User: What surface of this Burkholderiales phage tail protein does the antibody Fv cover?

Target: MANLYGKKAKAPAFMPVDGCGIQIVDSITLAVNPTAADVINFRLPAGIYLGNLKIRSDDLDTNVTPTIVFSVGYRPADSTSSLSPSAAYFAAAGQTTAQGGGTLDCSFEPIKFEEDVYITVTVATASATFAAGDVFMIANGAAEGPK

Starting design: VH: EVKLHQSGAELVNPGASVKISCKAPGYNIEFSYMEWVKQRPGHGLEWIGEILAYLGYLNYNEKFKDKATFTADTSSNTAYMQLSSLTSDDSAVYYCAKNSGEYWGQGTTVTVSS VL: DIELTQSPSSMYASLGERVTITCKASQDIKKYLNWFQQKPGKSPKTLIYHADVLMDGVPSRFSGSGSGQDYSLIISSLEFEDMGIYYCLQDYSYPDTFGGGTKLELK

Here is the predicted structure of the unmutated complex.
Amino acid sequence: MANLYGKKAKAPAFMPVDGCGIQIVDSITLAVNPTAADVINFRLPAGIYLGNLKIRSDDLDTNVTPTIVFSVGYRPADSTSSLSPSAAYFAAAGQTTAQGGGTLDCSFEPIKFEEDVYITVTVATASATFAAGDVFMIANGAAEGPK
Amino acid sequence: EVKLHQSGAELVNPGASVKISCKAPGYNIEFSYMEWVKQRPGHGLEWIGEILAYLGYLNYNEKFKDKATFTADTSSNTAYMQLSSLTSDDSAVYYCAKNSGEYWGQGTTVTVSS
Amino acid sequence: DIELTQSPSSMYASLGERVTITCKASQDIKKYLNWFQQKPGKSPKTLIYHADVLMDGVPSRFSGSGSGQDYSLIISSLEFEDMGIYYCLQDYSYPDTFGGGTKLELK
């Protein structure tokens, strides 16, 4: 299992849109085929009441019978945290978004983390014919701060 | 191969403006941060700011807020930085970079004649 | 603004030597530190992101370590092509800031 990280999750690069509160945007370019159990980690700061989450991906598998699938969840950023990770909280395993490319709109009850977490994209099956491309997270919510 | 291609060197007069382009064949610039960096001897490297075209998002280092203007043309997959009211202090090499250096442009040398 | 202090500012090393370059941040930057190399007359090339993750295509002799305020770039066995200037960059807090650089020369 390898951990990969989004390149811009350090600070939300956002301009508040009317009525939306906060957007957090991060991405990574995958240059090599991820292997099963590899995790892409996108940082989400504590104190955001997360209401919407999207994972956009380029087509990462150009095989006529593509195989790349993933789940979307979370884990604590602090390895000593008592918060239990949940690899499929935002989307169950088997998501085919990277087969042909597209945007996954995750379905979940709104949630606020009291500590920094990573939004995780966990690869269950690698690409059959890998093509390099971007994986992109958009998180929307209200910034309330921890407490 | 994905690379960032910047426009060529510029020799300009004081008080003029220059517009540097950064083209990204092979990926869509709309969904990545395009960042700009200034490099000159004695002053190190300085982050000028960034643009994310997908959101219409611009973030400038306060030091460069009145100097630099970022735009992007997603139809040509090209980002731009315009530097205005040029002085000798603006003579430098300017780089574009994707996502904090995932890829770097080759640099554009701007020389402001005295 | 977060200050990054690199050490040493320059150094000489022999082929095959283990080289360590350090970068100290003025506050905890949560491993949001990148290392890049710049050879004379060339554009920068990022080697390490997120303190310890190797960019694709970068030789495995390069590694990064650190957390909090203290970070290191390590070259396990120096090669001739490794000559150049090494910089750290933090992208934890705006504005992004760079270390002063470490010039690495062959002895």

Expert: It covers a lysine-rich loop holding Lys7, Lys8 and Lys10, and strands carrying Tyr5, Val25, Ser27, Thr29, Arg43, Asp134 and Phe136. Binder residues are marked VH or VL, and all others are the target's. Numbering is sequential along each chain. All structures and binding effects here are computed, and only experiments could confirm them.

User: What does VL histidine 50 to threonine do?

Expert: This CDR-L2 histidine rests against Tyr5 and hydrogen-bonds to Tyr118. Computed binding goes down. Threonine only grazes Tyr5 and loses the hydrogen bond, probably because it is too short. A new contact between VL Met55 and Lys7 does not compensate.

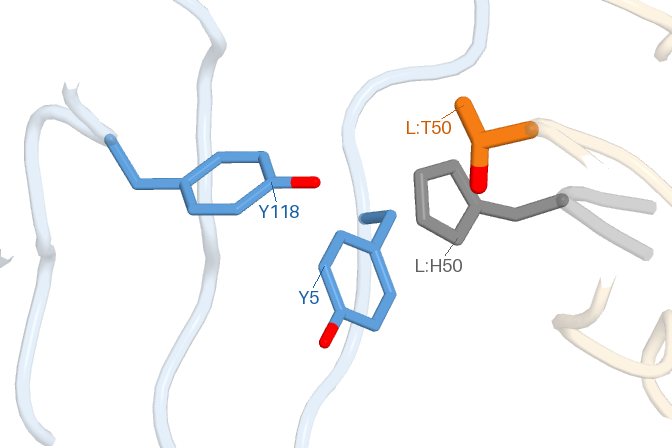
VL histidine 50 to threonine near Tyr5 and Tyr118, with the old side chain gray, the new one orange and target residues blue. Throughout, dashed lines are the polar contacts of just the one model drawn; the text follows the consensus of the predictions, so the two can differ.

User: How about VH tyrosine 33 to arginine, with VL tyrosine 32 to leucine, aspartate 91 to valine and serine 93 to asparagine?

Expert: VH Tyr33 lies against Lys8 and Val25, and VL Tyr32 against Ala9 and Arg43. VL Asp91 brushes Lys7 and Lys10, and VL Ser93 brushes Lys10. The mutant comes out far behind in the prediction, with no reliable placement. Adding positive charge and removing negative charge near lysines may hurt, but no substitution is isolated.

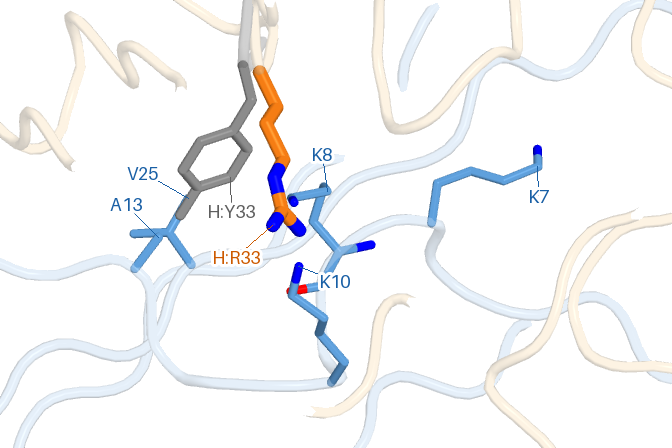
VH tyrosine 33 to arginine, overlaid on the working design near Lys8 and Val25.

User: And VH serine 32 to tyrosine, leucine 52 to asparagine and tyrosine 103 to phenylalanine, plus VL tyrosine 94 to aspartate?

Expert: VH Ser32 lightly touches Ser27 and Asp134, and VH Tyr103 skims Thr29. VH Leu52 meets Val25, and VL Tyr94 meets Lys10. The result is a large predicted loss. The binding position becomes uncertain, so contacts cannot show which change is responsible.

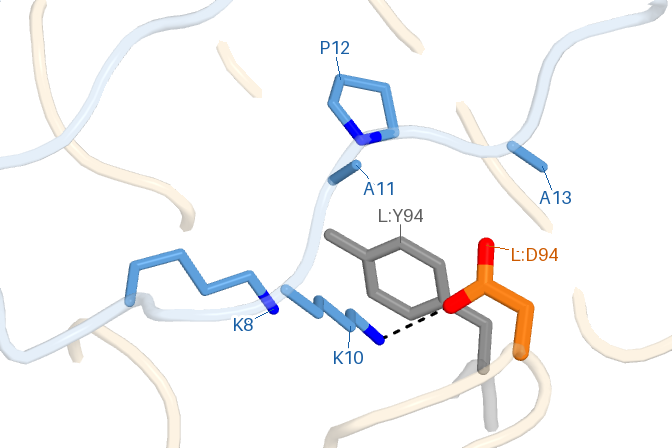
VL tyrosine 94 to aspartate near Lys8 and Lys10.

User: What about VH tyrosine 33 to valine alone?

Expert: This CDR-H1 ring sits against Lys8 and Val25. Predicted binding is much weaker, and no dependable arrangement emerges. Valine is hydrophobic but small, which suggests the site needs the ring's reach and breadth.

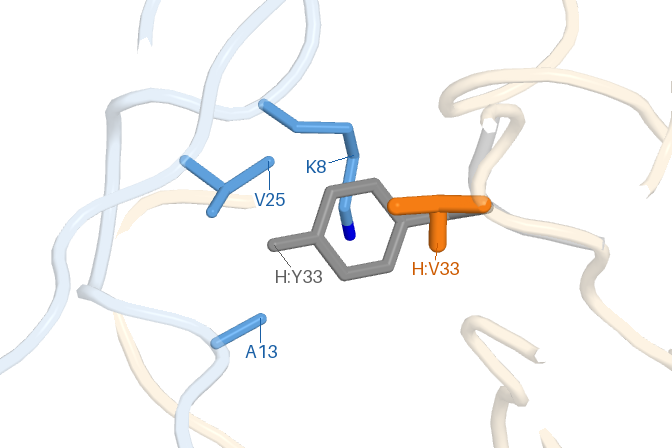
VH tyrosine 33 to valine, overlaid on the working design near Lys8 and Val25.

User: How does VL tyrosine 32 to phenylalanine fare?

Expert: The tyrosine, in CDR-L1, leans on Ala9 and Arg43. The mutant is inferior by the score. Phenylalanine keeps those contacts, so they do not explain the drop. The missing hydroxyl may have suited the polar surroundings of Arg43.

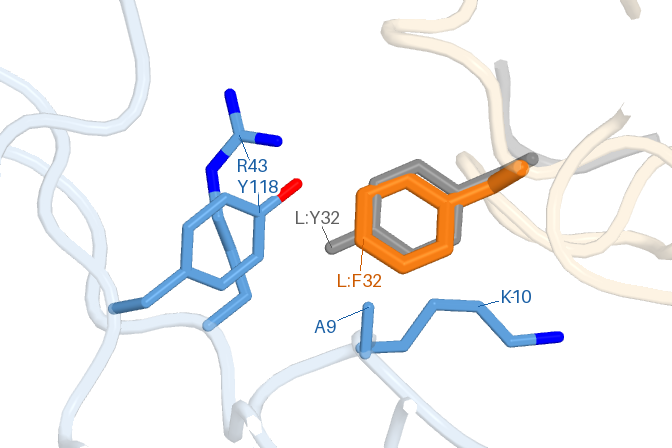
VL tyrosine 32 to phenylalanine near Ala9 and Arg43.

User: Suppose we combine VH tyrosine 54 to lysine and tyrosine 103 to arginine with VL tyrosine 49 to leucine and aspartate 91 to tyrosine?

Expert: VH Tyr54 contacts Ile138, and VH Tyr103 skims Thr29. VL Tyr49, in the framework, lies against Tyr5 and Lys7 and hydrogen-bonds to the Tyr5 backbone. VL Asp91 brushes Lys7 and Lys10. Computed binding goes down, and the placement is unclear. The added positive charge may suit this surface poorly, though the effects cannot be separated.

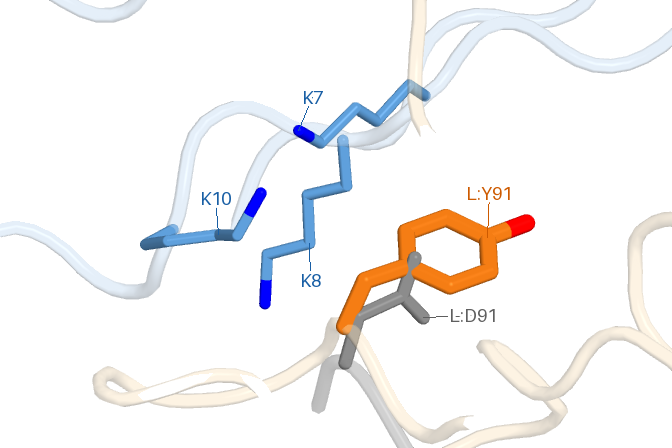
VL aspartate 91 to tyrosine near Lys7, Lys8 and Lys10.

User: And VL tyrosine 32 to histidine?

Expert: This replaces the ring beside Ala9 and Arg43 with a smaller, polar one. It is a predicted loss, without a trustworthy structure to explain it. Polarity alone apparently does not suffice here.

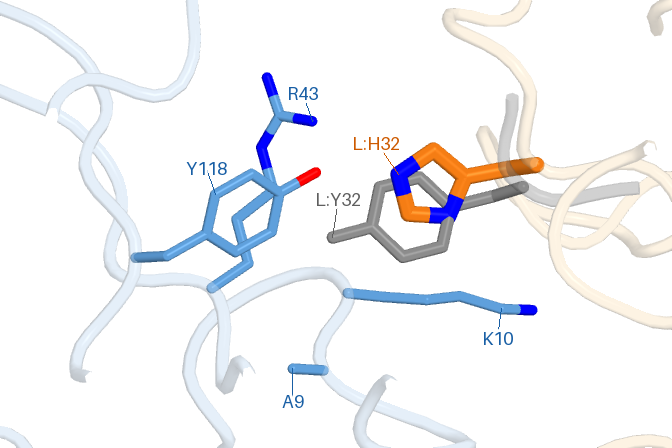
VL tyrosine 32 to histidine near Ala9 and Arg43.

User: What happens with VH glutamate 35 to arginine, alongside VL tyrosine 32 to glycine, tyrosine 49 to leucine and serine 93 to alanine?

Expert: VH Glu35 forms a salt bridge with Lys8. VL Tyr32 meets Ala9 and Arg43, VL Tyr49 meets Tyr5 and Lys7, and VL Ser93 brushes Lys10. The mutant is far inferior by the score and has no settled position. Charge reversal beside Lys8 is a plausible cause, but so is removing the rings.

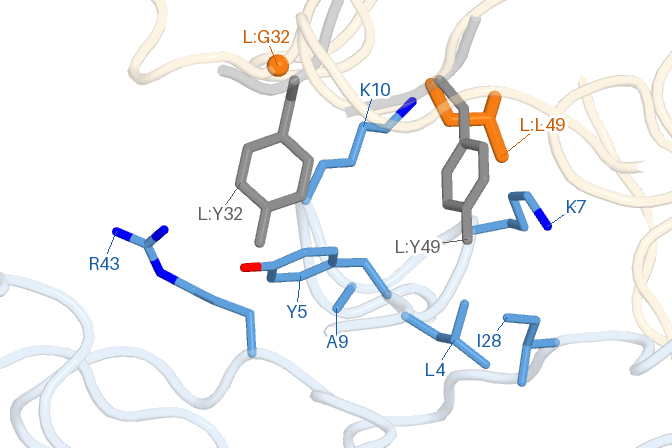
VL tyrosine 49 to leucine and tyrosine 32 to glycine, overlaid on the working design near Tyr5, Lys7 and Arg43.

User: What about VH serine 32 to tyrosine by itself?

Expert: This CDR-H1 serine makes only light contact with Ser27 and Asp134. Computed binding goes down sharply, and the fit becomes uncertain. There may be too little room for a ring. This substitution could by itself account for the loss in the earlier mutant containing it.

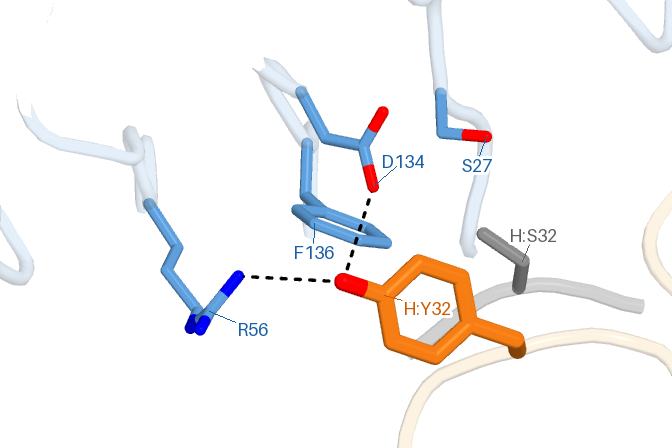
VH serine 32 to tyrosine near Ser27, Asp134 and Phe136.

User: And VH glutamate 50 to valine, with VL tyrosine 49 to phenylalanine, aspartate 56 to isoleucine and tyrosine 94 to glutamine?

Expert: VH Glu50 makes a salt bridge to Lys8. VL Tyr49 contacts Tyr5 and Lys7, VL Asp56 contacts Ala31, and VL Tyr94 contacts Lys10. Predicted binding is far weaker, with no clear docking position. Losing an acidic partner of Lys8 may contribute, though it is not tested alone.

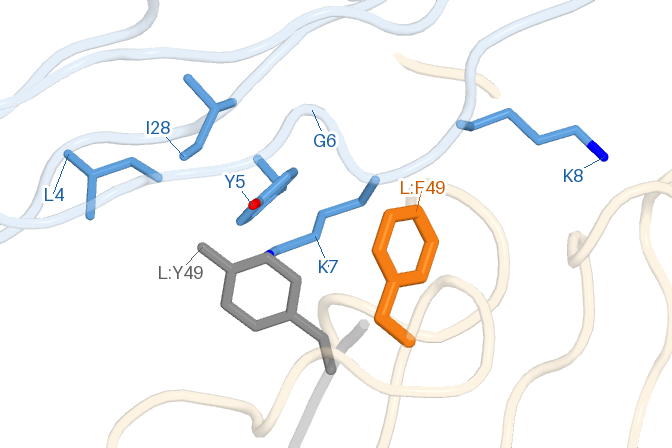
VL tyrosine 49 to phenylalanine near Tyr5 and Lys7.

User: What does VH tyrosine 33 to aspartate give?

Expert: It puts an acid in place of the ring touching Lys8 and Val25. The predicted loss is large, and the modelled placement is unreliable. As with valine, lost packing is the likely reason, and a negative charge near Lys8 does not make up for it.

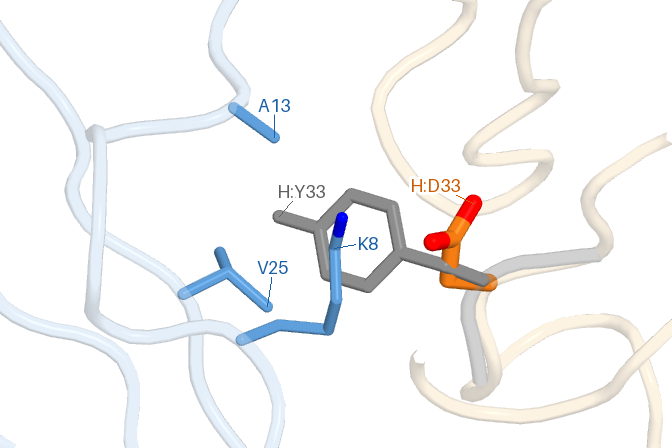
VH tyrosine 33 to aspartate, overlaid on the working design near Lys8 and Val25.

User: And VL tyrosine 32 to aspartate?

Expert: Here the acid replaces the ring touching Ala9 and Arg43. The mutant comes out ahead in the prediction and becomes the working design. VL Asp32 gives up the packing and forms a salt bridge with Arg43. That charge pairing, which neither phenylalanine nor histidine offers, probably explains the gain.

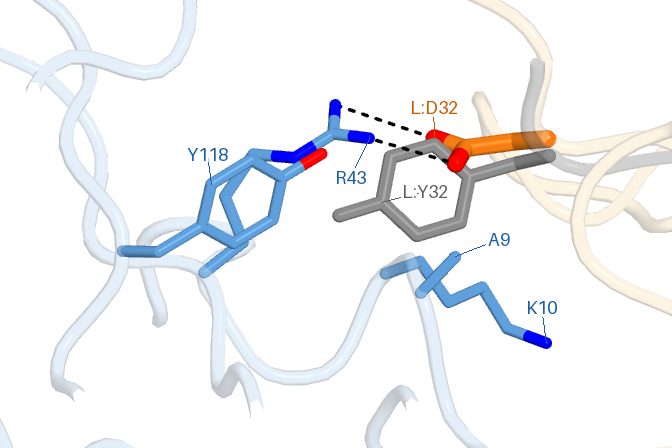
VL tyrosine 32 to aspartate near Ala9 and Arg43.

User: From there, what about VH tyrosine 57 to arginine, asparagine 99 to glutamine and glutamate 102 to methionine, plus VL tyrosine 94 to asparagine?

Expert: VH Tyr57 has no stable target contact. In CDR-H3, VH Asn99 touches Lys7 and Lys8 and hydrogen-bonds to Ser27, while VH Glu102 makes a salt bridge to Lys7 and hydrogen-bonds to Thr29. VL Tyr94 rests on Lys10. Predicted binding is stronger, so all four substitutions join the working design.

VH Gln99 lies against Lys7 and Ile28 and hydrogen-bonds to both backbone and side chain at Ser27 and Thr29. VH Met102 loses the salt bridge and hydrogen bonds but still touches Lys7. VH Arg57 hydrogen-bonds to Gln23, and VL Asn94 to Lys10. Elsewhere, VH Leu52 shifts from Val25 to Phe136, VL Lys30 pairs with Asp116, and the VH Phe31 backbone bonds to Ser27. The new hydrogen bonds may outweigh those lost, but no single substitution can be credited.

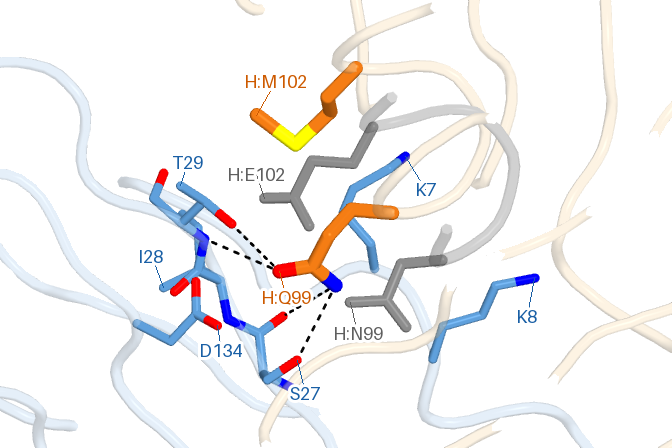
VH asparagine 99 to glutamine and glutamate 102 to methionine near Lys7, Ser27, Ile28 and Thr29.

User: How does VH serine 32 to arginine compare?

Expert: In the working design, this serine hydrogen-bonds to Asp134. Computed binding goes down, so the serine stays. Arginine forms salt bridges with Asp58 and Asp134 and presses against Phe136. However, VH Leu52 and VH Tyr54 leave Phe136, and the VH Phe31 backbone loses Ser27. As with tyrosine, bulk seems to be the problem, here displacing useful neighbors.

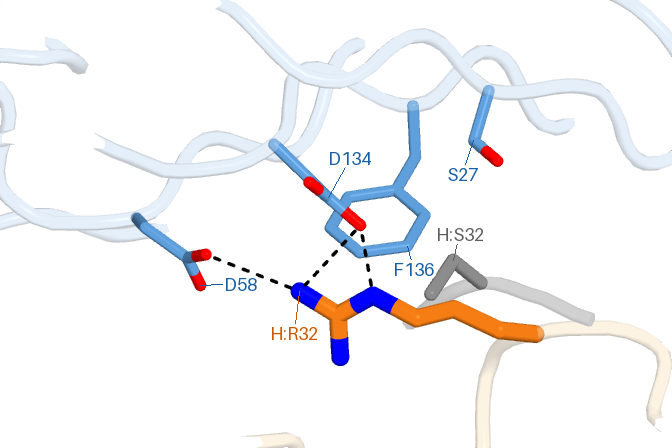
VH serine 32 to arginine near Asp58, Asp134 and Phe136.

User: Which design is best overall?

Expert: It is the one with VL Asp32, VL Asn94, VH Arg57, VH Gln99 and VH Met102. Its predicted binding is far stronger than the starting design's, and its modelled interface is moderately confident.

Final design: VH: EVKLHQSGAELVNPGASVKISCKAPGYNIEFSYMEWVKQRPGHGLEWIGEILAYLGRLNYNEKFKDKATFTADTSSNTAYMQLSSLTSDDSAVYYCAKQSGMYWGQGTTVTVSS VL: DIELTQSPSSMYASLGERVTITCKASQDIKKDLNWFQQKPGKSPKTLIYHADVLMDGVPSRFSGSGSGQDYSLIISSLEFEDMGIYYCLQDYSNPDTFGGGTKLELK

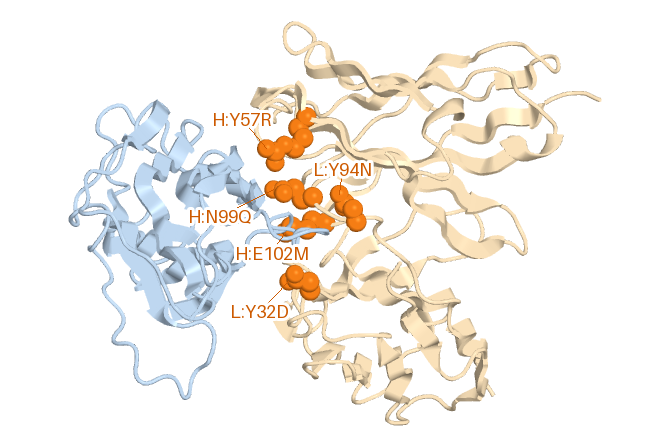
The whole final complex, with the target pale blue, the binder pale orange and side chains that differ from the start as orange spheres.

User: What does this target want from a binder?

Expert: The predictions favor well-placed acids facing its positive charges: VL Asp32 at Arg43, VH Glu35 and VH Glu50 at Lys8, VL Asp96 at Lys8 and Lys10, and VL Asp91 at Lys7. Of these, only VL Asp32 is tested alone.

They also favor rings at VH Tyr33, against Lys8, and VL His50, against Tyr5, with small VH Ser32 beside Asp134. The best model adds hydrophobic packing on Phe136 from VH Phe31, VH Leu52 and VH Tyr54, a salt bridge from VH Lys98 to Asp134, and hydrogen bonds from VH Gln99 to Ser27 and Thr29.

They disfavor shrinking VH Tyr33 or VL His50, enlarging VH Ser32, putting phenylalanine or histidine at VL position 32 and, less certainly, removing the acids around Lys8. A new salt bridge appears to help only when the surrounding fit survives.